# Editing a minibinder against a DUF4258 domain-containing protein

The binder covered a surface near the N-terminus of a DUF4258 domain-containing protein from Nitrososphaerota incertae sedis: a basic loop, a short hydrophobic strand and two helices. The 78-residue minibinder met it with its first helix, third helix and C-terminal tail.

Target: MPVRKIRIILTNHCKARAVERYVTTQDISKIISNPVQTIYDEERQNYKSFGKAEKPPYPEQPYLVAIHNKINTSVRVITVMWTDKGGLKIIGFNKI

Starting binder: MKFKIKKIKTEKDVKEVAQEVVSYLIKKKGMSDHDDILNEVVNYFEKNYGLKLSEKHKPRVKEIINLFLLDKKEIKLQ

In silico complex, binder last:
């Protein structure tokens, strides 16, 4: 069975937010490749995915959320943010 | 290559300059080796600001480089 691969493309906005918010490439790769949940935002026409960090920089907000699109075998990540369970519910996630 | 920041006063200034230098080295100069890029960033700060990057700053610069190089590789799905 061949190994399935994806390319993760970060927008300049996402890179700036990741630097500002102490989000690593490992954090991003994990939630894009194996999210706990992905939902579609009809209003913004994009996807939202989340996962729990192993070493969150802000312990009270251990969940990473990525806003992203999908282009063929690529995923374009627009922004990333840390949050808690309350924030996940507000965003619309329910597999918390 | 000239950036808007003339003096480095804060940690935010270091991050902003590092982001711009890394972006330039990768996008305009076509660099792709992490260690080479890091060395160029270190040299840039010393040459243009007289600032020797400390061990405190290097991990942050390394992660900035990682972020800008991410799209150069494919990630295996589990």
């Amino acid at each position: 069975m061949p190994v399935r691969k994806i390319r993760i493309i970060l927008t300049n906005h996402c890179k700036a937010r990741a630097v500002e918010r102490y989000v690593t490439t490992q954090d991003i790769s994990k939630i894009i490749s194996n999210p706990v949940q992905t939902i579609y935002d009809e209003e913004r026409q994009n996807y939202k995915s989340f996962g729990k960090a192993e070493k969150p920089p802000y312990p009270e907000q251990p969940y990473l959320v990525a806003i992203h699109n999908k282009i063929n075998t690529s995923v374009r990540v627009i922004t990333v943010m840390w949050t808690d369970k309350g924030g996940l519910k507000i965003i619309g996630f329910n597999k918390i | 290559m000239k950036f808007k920041i003339k003096k480095i006063k804060t940690e935010k200034d270091v991050k902003e300059v590092a982001q711009e230098v890394v972006s330039y080295l990768i996008k305009k100069k076509g660099m792709s080796d992490h260690d080479d890029i890091l060395n160029e960033v270190v040299n840039y700060f010393e040459k243009n600001y007289g600032l020797k990057l400390s061990e405190k700053h290097k991990p942050r610069v390394k992660e900035i480089i990682n972020l800008f190089l991410l799209d150069k590789k494919e990630i295996k799905l589990q």

All structures and binding outcomes here were computed by a model, not measured. Each candidate edited the best binder so far, called the reference, and was compared with it.

## 1. Binder Glu63

The first candidate changed glutamate 63 to tryptophan. In the third helix, Glu63 had touched target Thr24 and hydrogen-bonded to the Thr25 backbone. The edit was predicted to render the binder far less potent. No reliable pose emerged, perhaps because tryptophan could not accept that bond.

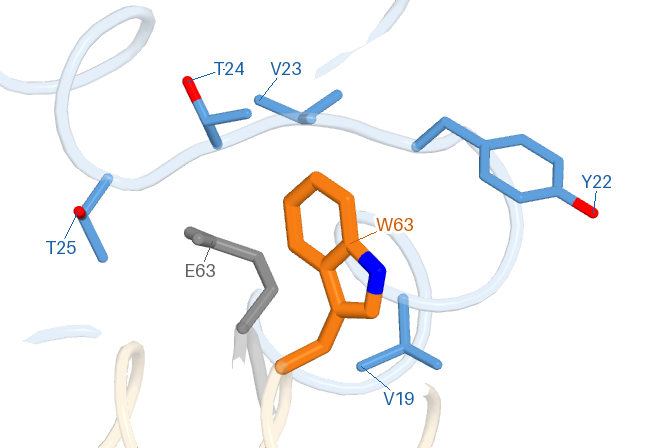
Glutamate 63 to tryptophan near target Thr24 and Thr25, with the old side chain gray, the new one orange and target residues blue. In every panel, a dashed line is a polar contact in that particular model; only those that persist from model to model count as bonds in the text.

## 2. Binder Asn66 and Phe68

Asparagine 66 to glutamate came with phenylalanine 68 to threonine. These third-helix residues had grazed target Thr25 and leaned on target Lys15, respectively. In prediction, this looked like a large step backward. Placement became uncertain; losing the aromatic ring may have contributed.

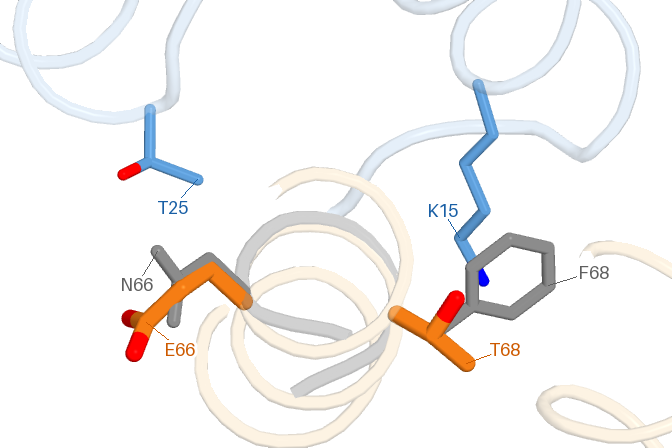
Asparagine 66 to glutamate and phenylalanine 68 to threonine, overlaid near target Lys15 and Thr25.

## 3. Binder Gln19 and Glu74

This candidate paired glutamine 19 to asparagine with glutamate 74 to leucine. First-helix Gln19 had touched target Val19, and Glu74, in the tail, target Lys5. The model expected greatly diminished binding. It settled on no pose, possibly from shorter reach or lost charge beside a basic loop.

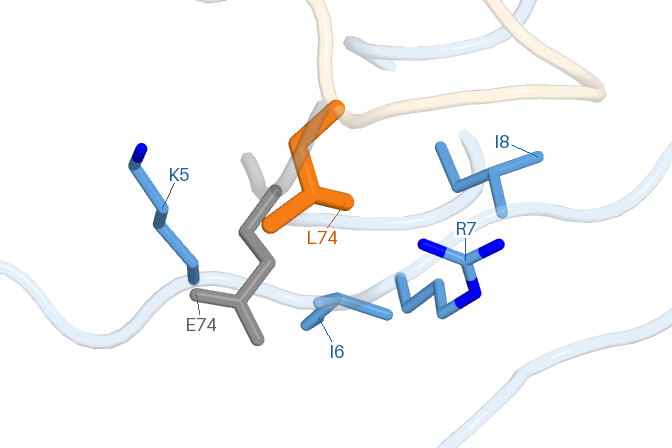
Glutamate 74 to leucine near target Lys5 and Arg7.

## 4. Binder Glu63

Glutamate 63 to proline replaced the partner of target Thr24 and Thr25. Predicted affinity worsened sharply. The docking was unreliable, plausibly because proline removed the side-chain hydrogen bond and strained the helix.

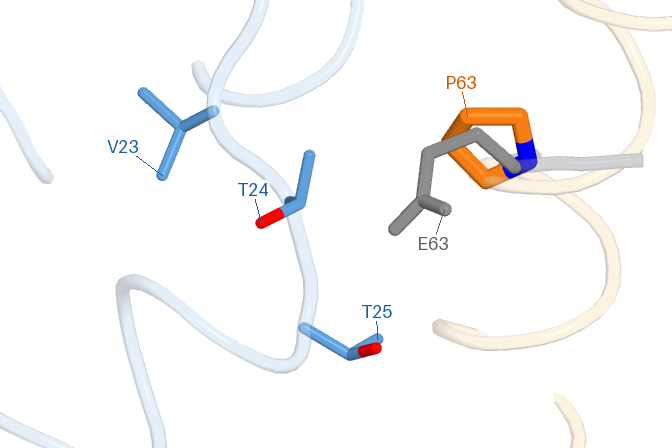
Glutamate 63 to proline, overlaid near target Thr24 and Thr25.

## 5. Binder Glu63 and Phe68

Glutamate 63 to threonine and phenylalanine 68 to glutamine altered contacts with target Thr24, Thr25 and Lys15. The computed comparison strongly favored the reference. No convincing complex formed. Threonine may have been too short to reach Thr25, though either edit could have been responsible.

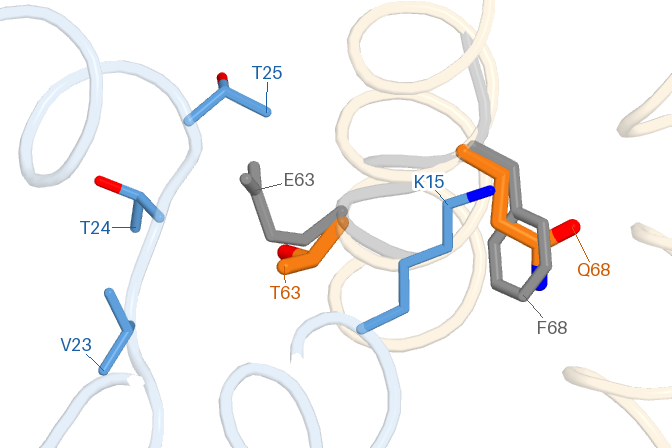
Glutamate 63 to threonine and phenylalanine 68 to glutamine, overlaid near target Lys15 and Thr25.

## 6. Binder Ile75

Next came isoleucine 75 to leucine. This tail residue had paired backbones with target Ile6 and rested against Ile8. The modelled binder was far less potent. Its pose was uncertain, suggesting that branching at the beta carbon, which favors an extended backbone, mattered here.

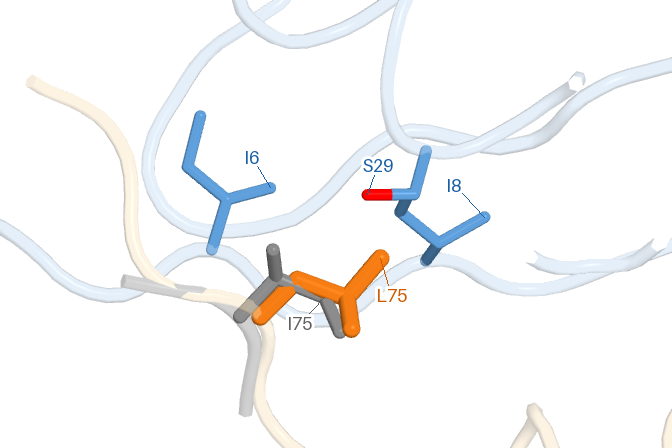
Isoleucine 75 to leucine near target Ile6 and Ile8.

## 7. Binder Gln19 and Leu77

Glutamine 19 to histidine accompanied leucine 77 to arginine. Gln19 had touched target Val19; Leu77, in the tail, had paired backbones with target Arg4 and nestled against Arg4, Ile6 and Ser33. The prediction looked like a major setback. No dependable pose remained, and repulsion from target Arg4 was one possible cause.

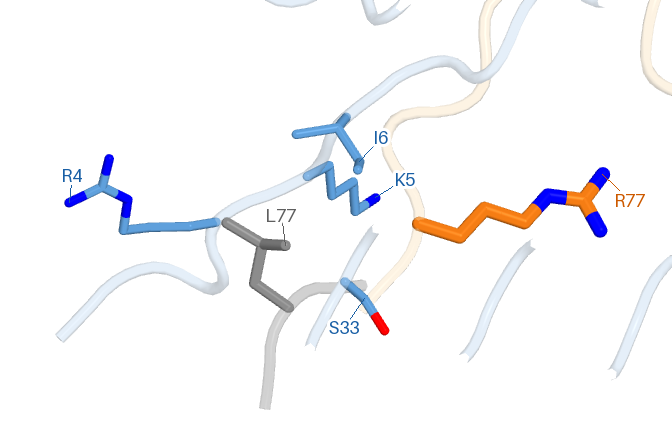
Leucine 77 to arginine, overlaid near target Arg4, Ile6 and Ser33.

## 8. Binder Ile64 and Leu67

Isoleucine 64 to serine joined leucine 67 to aspartate in the third helix. Ile64 had covered target Val19, and Leu67 target Leu10, Ala18 and Thr25. Expected binding fell steeply. The model could not place the binder reliably, probably because polar groups now faced a largely hydrophobic patch.

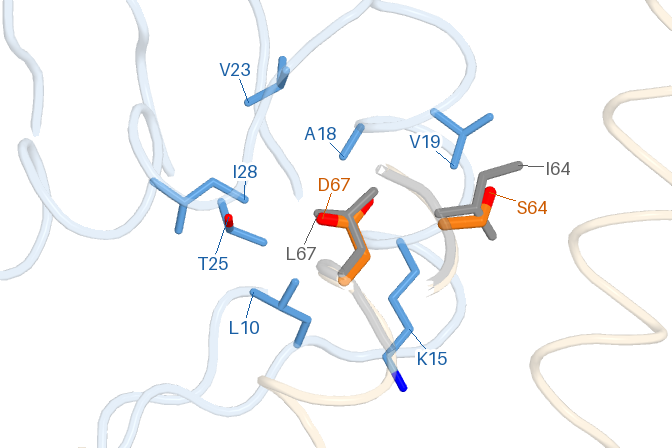
Isoleucine 64 to serine and leucine 67 to aspartate, overlaid near target Leu10, Ala18 and Val19.

## 9. Binder Leu70 and Lys76

Leucine 70 to methionine came with lysine 76 to asparagine. Third-helix Leu70 had contacted target Ile8, Leu10 and Thr25, and Lys76, in the tail, target Val3 and Lys5. Predicted affinity improved, and this candidate became the reference.

Met70 kept the old contacts and also reached target Ile28 and Ser29, while Asn76 touched only Val3. A longer, flexible side chain may have filled the groove better, and removing a positive charge may have suited the basic loop. Neither edit was tested alone.

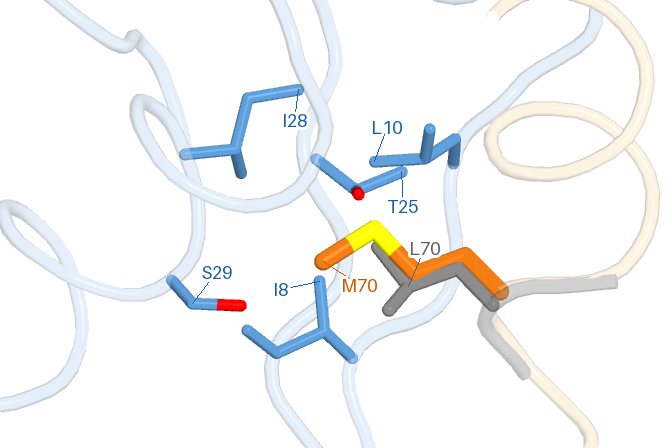
Leucine 70 to methionine among target Ile8, Leu10, Thr25, Ile28 and Ser29.

## 10. Binder Leu77

Leucine 77 to threonine shortened the residue lying against target Arg4, Ile6 and Ser33. The reference held a large predicted advantage. Thr77 kept the backbone pairing and added a hydrogen bond to Arg4's backbone, but no longer packed against that residue. The bond apparently could not replace leucine's nonpolar bulk.

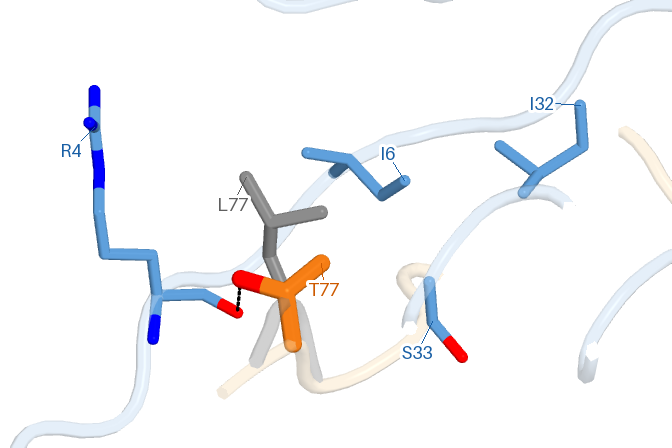
Leucine 77 to threonine near target Arg4, Ile6 and Ser33.

## 11. Binder Lys27 and Leu77

Lysine 27 to arginine accompanied leucine 77 to lysine. First-helix Lys27 had hydrogen-bonded to target Asn12, and Leu77 had lain against target Arg4, Ile6 and Ser33. The pair was predicted to make the binder less potent. Arg27 only brushed Asn12; Lys77 preserved leucine's contacts but put positive charge near Arg4. Either could explain the loss.

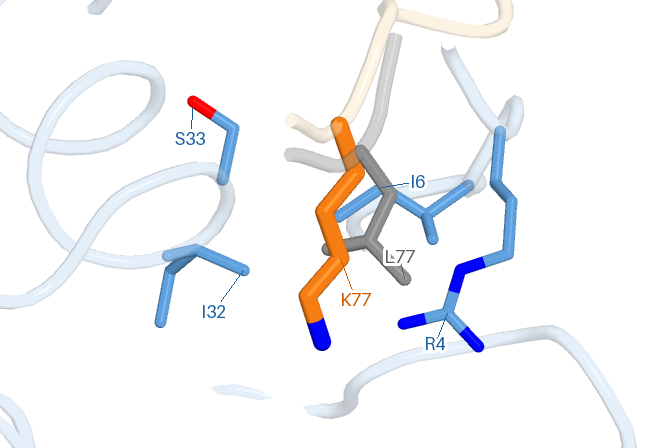
Leucine 77 to lysine near target Arg4, Ile6 and Ser33.

## 12. Binder Asp71 and Gln78

Aspartate 71 to tyrosine came with glutamine 78 to asparagine. Asp71, ending the third helix, had touched target Ile9 and hydrogen-bonded through its backbone to Arg7. Terminal Gln78 had touched target Asn34. The modelled result looked much poorer. No trustworthy pose appeared, perhaps because tyrosine crowded the strand.

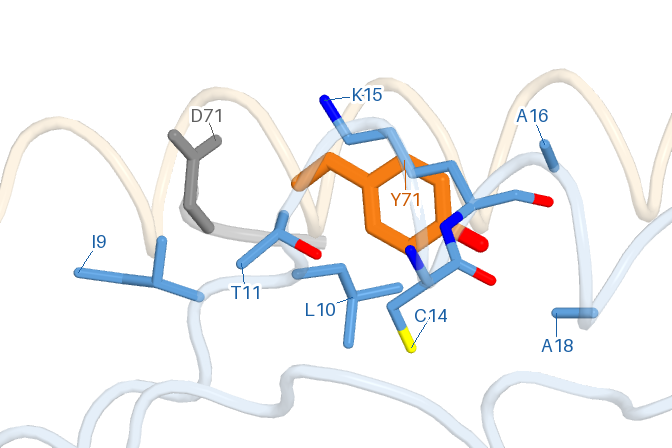
Aspartate 71 to tyrosine, overlaid near target Ile9, Leu10 and Thr11.

## 13. Binder Asp71

Aspartate 71 to glutamate lengthened the side chain beside target Arg7 and Ile9. The model expected much weaker binding. Glu71 retained the backbone bond to Arg7 but lost contact with Ile9. With charge unchanged, this suggested a need for aspartate's compact shape.

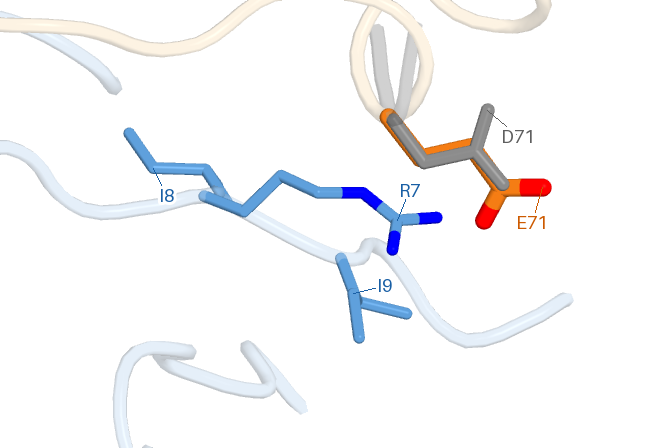
Aspartate 71 to glutamate near target Arg7 and Ile9.

## 14. Binder Leu77

Leucine 77 to glutamine put an amide at the contact with target Arg4, Ile6 and Ser33. Computed affinity dropped heavily. The pose became unreliable, again consistent with a preference for nonpolar packing here.

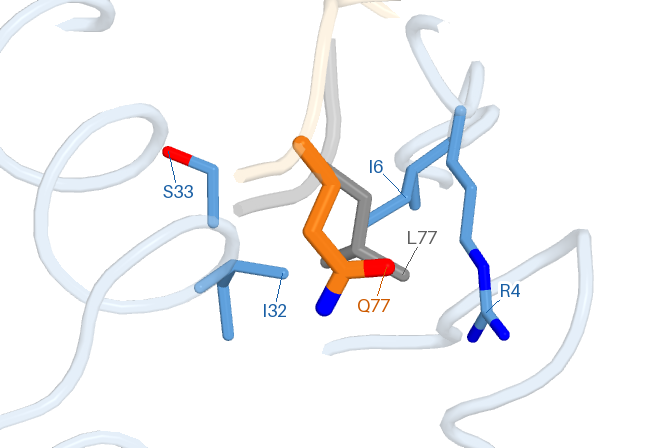
Leucine 77 to glutamine near target Arg4, Ile6 and Ser33.

## 15. Binder Phe68 and Ile75

Phenylalanine 68 to threonine joined isoleucine 75 to arginine. Phe68 had leaned on target Lys15; Ile75 had paired backbones with target Ile6 and touched Ile6, Ile8 and Ser29. The prediction put the reference far ahead. No clear docking emerged, plausibly because two hydrophobic contacts were disturbed together.

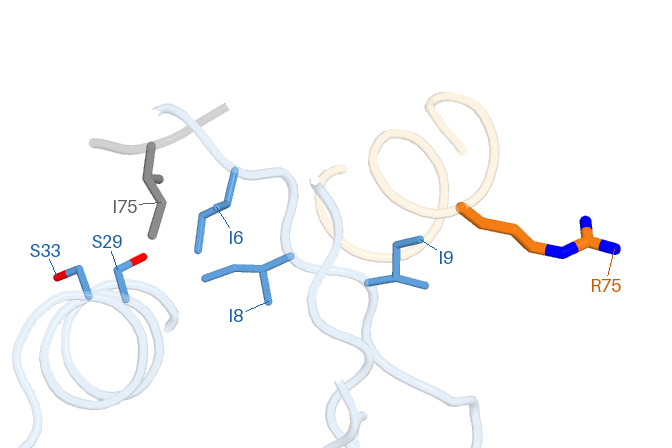
Isoleucine 75 to arginine, overlaid near target Ile6, Ile8 and Ser29.

## 16. Binder Gln19 and Ile75

Glutamine 19 to phenylalanine accompanied isoleucine 75 to valine. Gln19 had touched only target Val19, and Ile75 target Ile6, Ile8 and Ser29. The edits were predicted to render the binder far more potent, and this candidate became the reference.

Phe19 spread across target Lys15, Ala16 and Val19. Val75 kept the backbone pairing with Ile6 but packed only against Ile8. The ring may have buried more of the target helix while valine preserved beta branching, but their contributions were not separated.

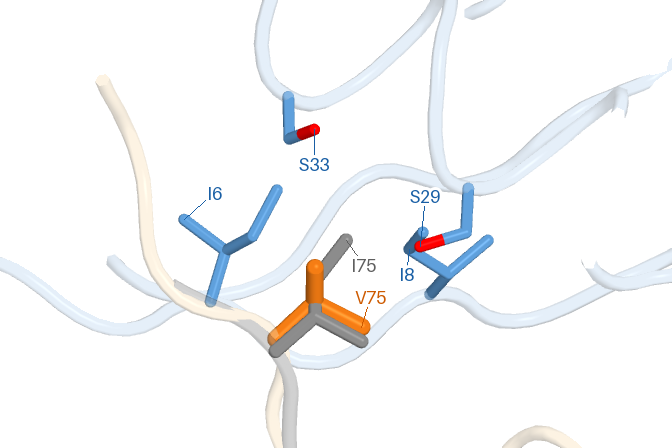
Isoleucine 75 to valine near target Ile6, Ile8 and Ser29.

## 17. Binder Ala18 and Lys27

Alanine 18 to glycine came with lysine 27 to glutamate, both in the first helix. Ala18 had no lasting target contact; Lys27 had hydrogen-bonded to target Asn12 while sitting near the like-charged target Lys15. In prediction, this looked like a wash, and the reference stayed.

Glu27 traded the Asn12 bond for a salt bridge with target Lys15. Elsewhere, binder Arg60 gained a hydrogen bond to target Tyr22, and binder Val75 packed against target Ile6. The lost bond, or glycine loosening the helix, may have offset these gains.

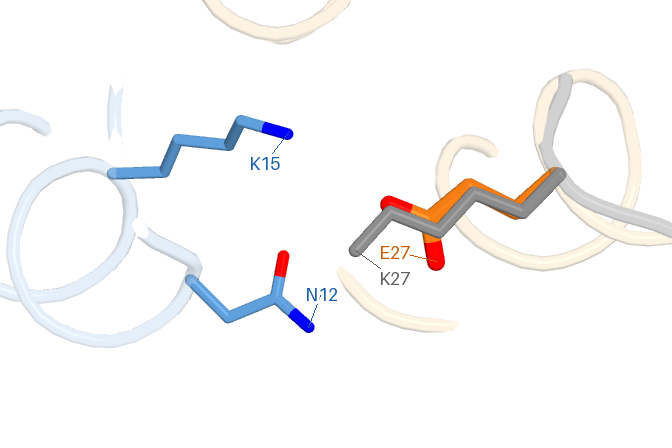
Lysine 27 to glutamate near target Asn12 and Lys15.

## 18. Binder Lys15

Lysine 15 to glutamine changed a first-helix residue resting on target Val19. The model expected improved binding, and this candidate became the reference. Gln15 touched the same valine, so the contacts did not explain the gain.

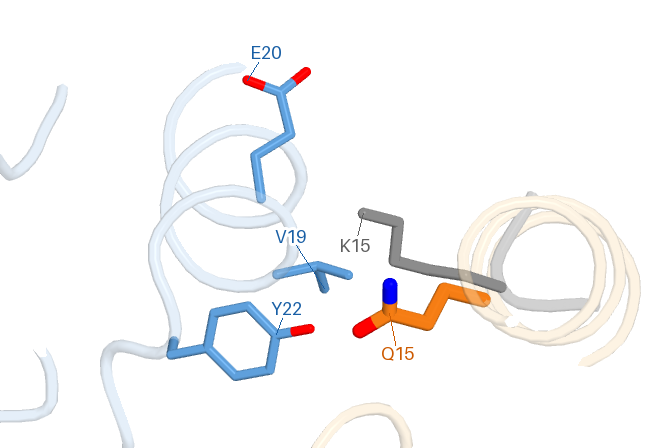
Lysine 15 to glutamine near target Val19, Glu20 and Tyr22.

## What the predictions favored

Candidate 18 was the best overall, with a confidently modelled interface and far better predicted binding than the start. It carried Gln15, Phe19, Met70, Val75 and Asn76.

Final binder: MKFKIKKIKTEKDVQEVAFEVVSYLIKKKGMSDHDDILNEVVNYFEKNYGLKLSEKHKPRVKEIINLFLMDKKEVNLQ

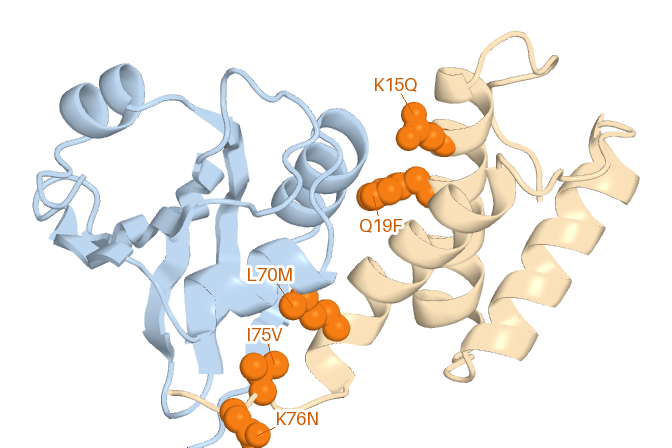
The final complex, with the target pale blue, the binder pale orange and side chains differing from the start as orange spheres.

The predictions favored a hydrophobic face on the target's strand and helices: binder Ile64 against target Val19, Leu67 and Met70 around target Leu10 and Thr25, and Phe19 and Phe68 against target Lys15. Support for these came from contacts and paired edits. Neutral glutamine was preferred to lysine at binder position 15.

They also favored keeping binder Glu63 bonded to the backbone of target Thr25, and compact Asp71 beside target Ile9. The tail did best pairing backbones with target Arg4 and Ile6, using a beta-branched hydrophobic residue at 75 and leucine at 77.

The choices to avoid, by these predictions, were replacing Glu63, enlarging Asp71, placing leucine at 75, making the hydrophobic face polar, and putting polar or positive side chains at 77. An added hydrogen bond or salt bridge did not by itself ensure better predicted binding.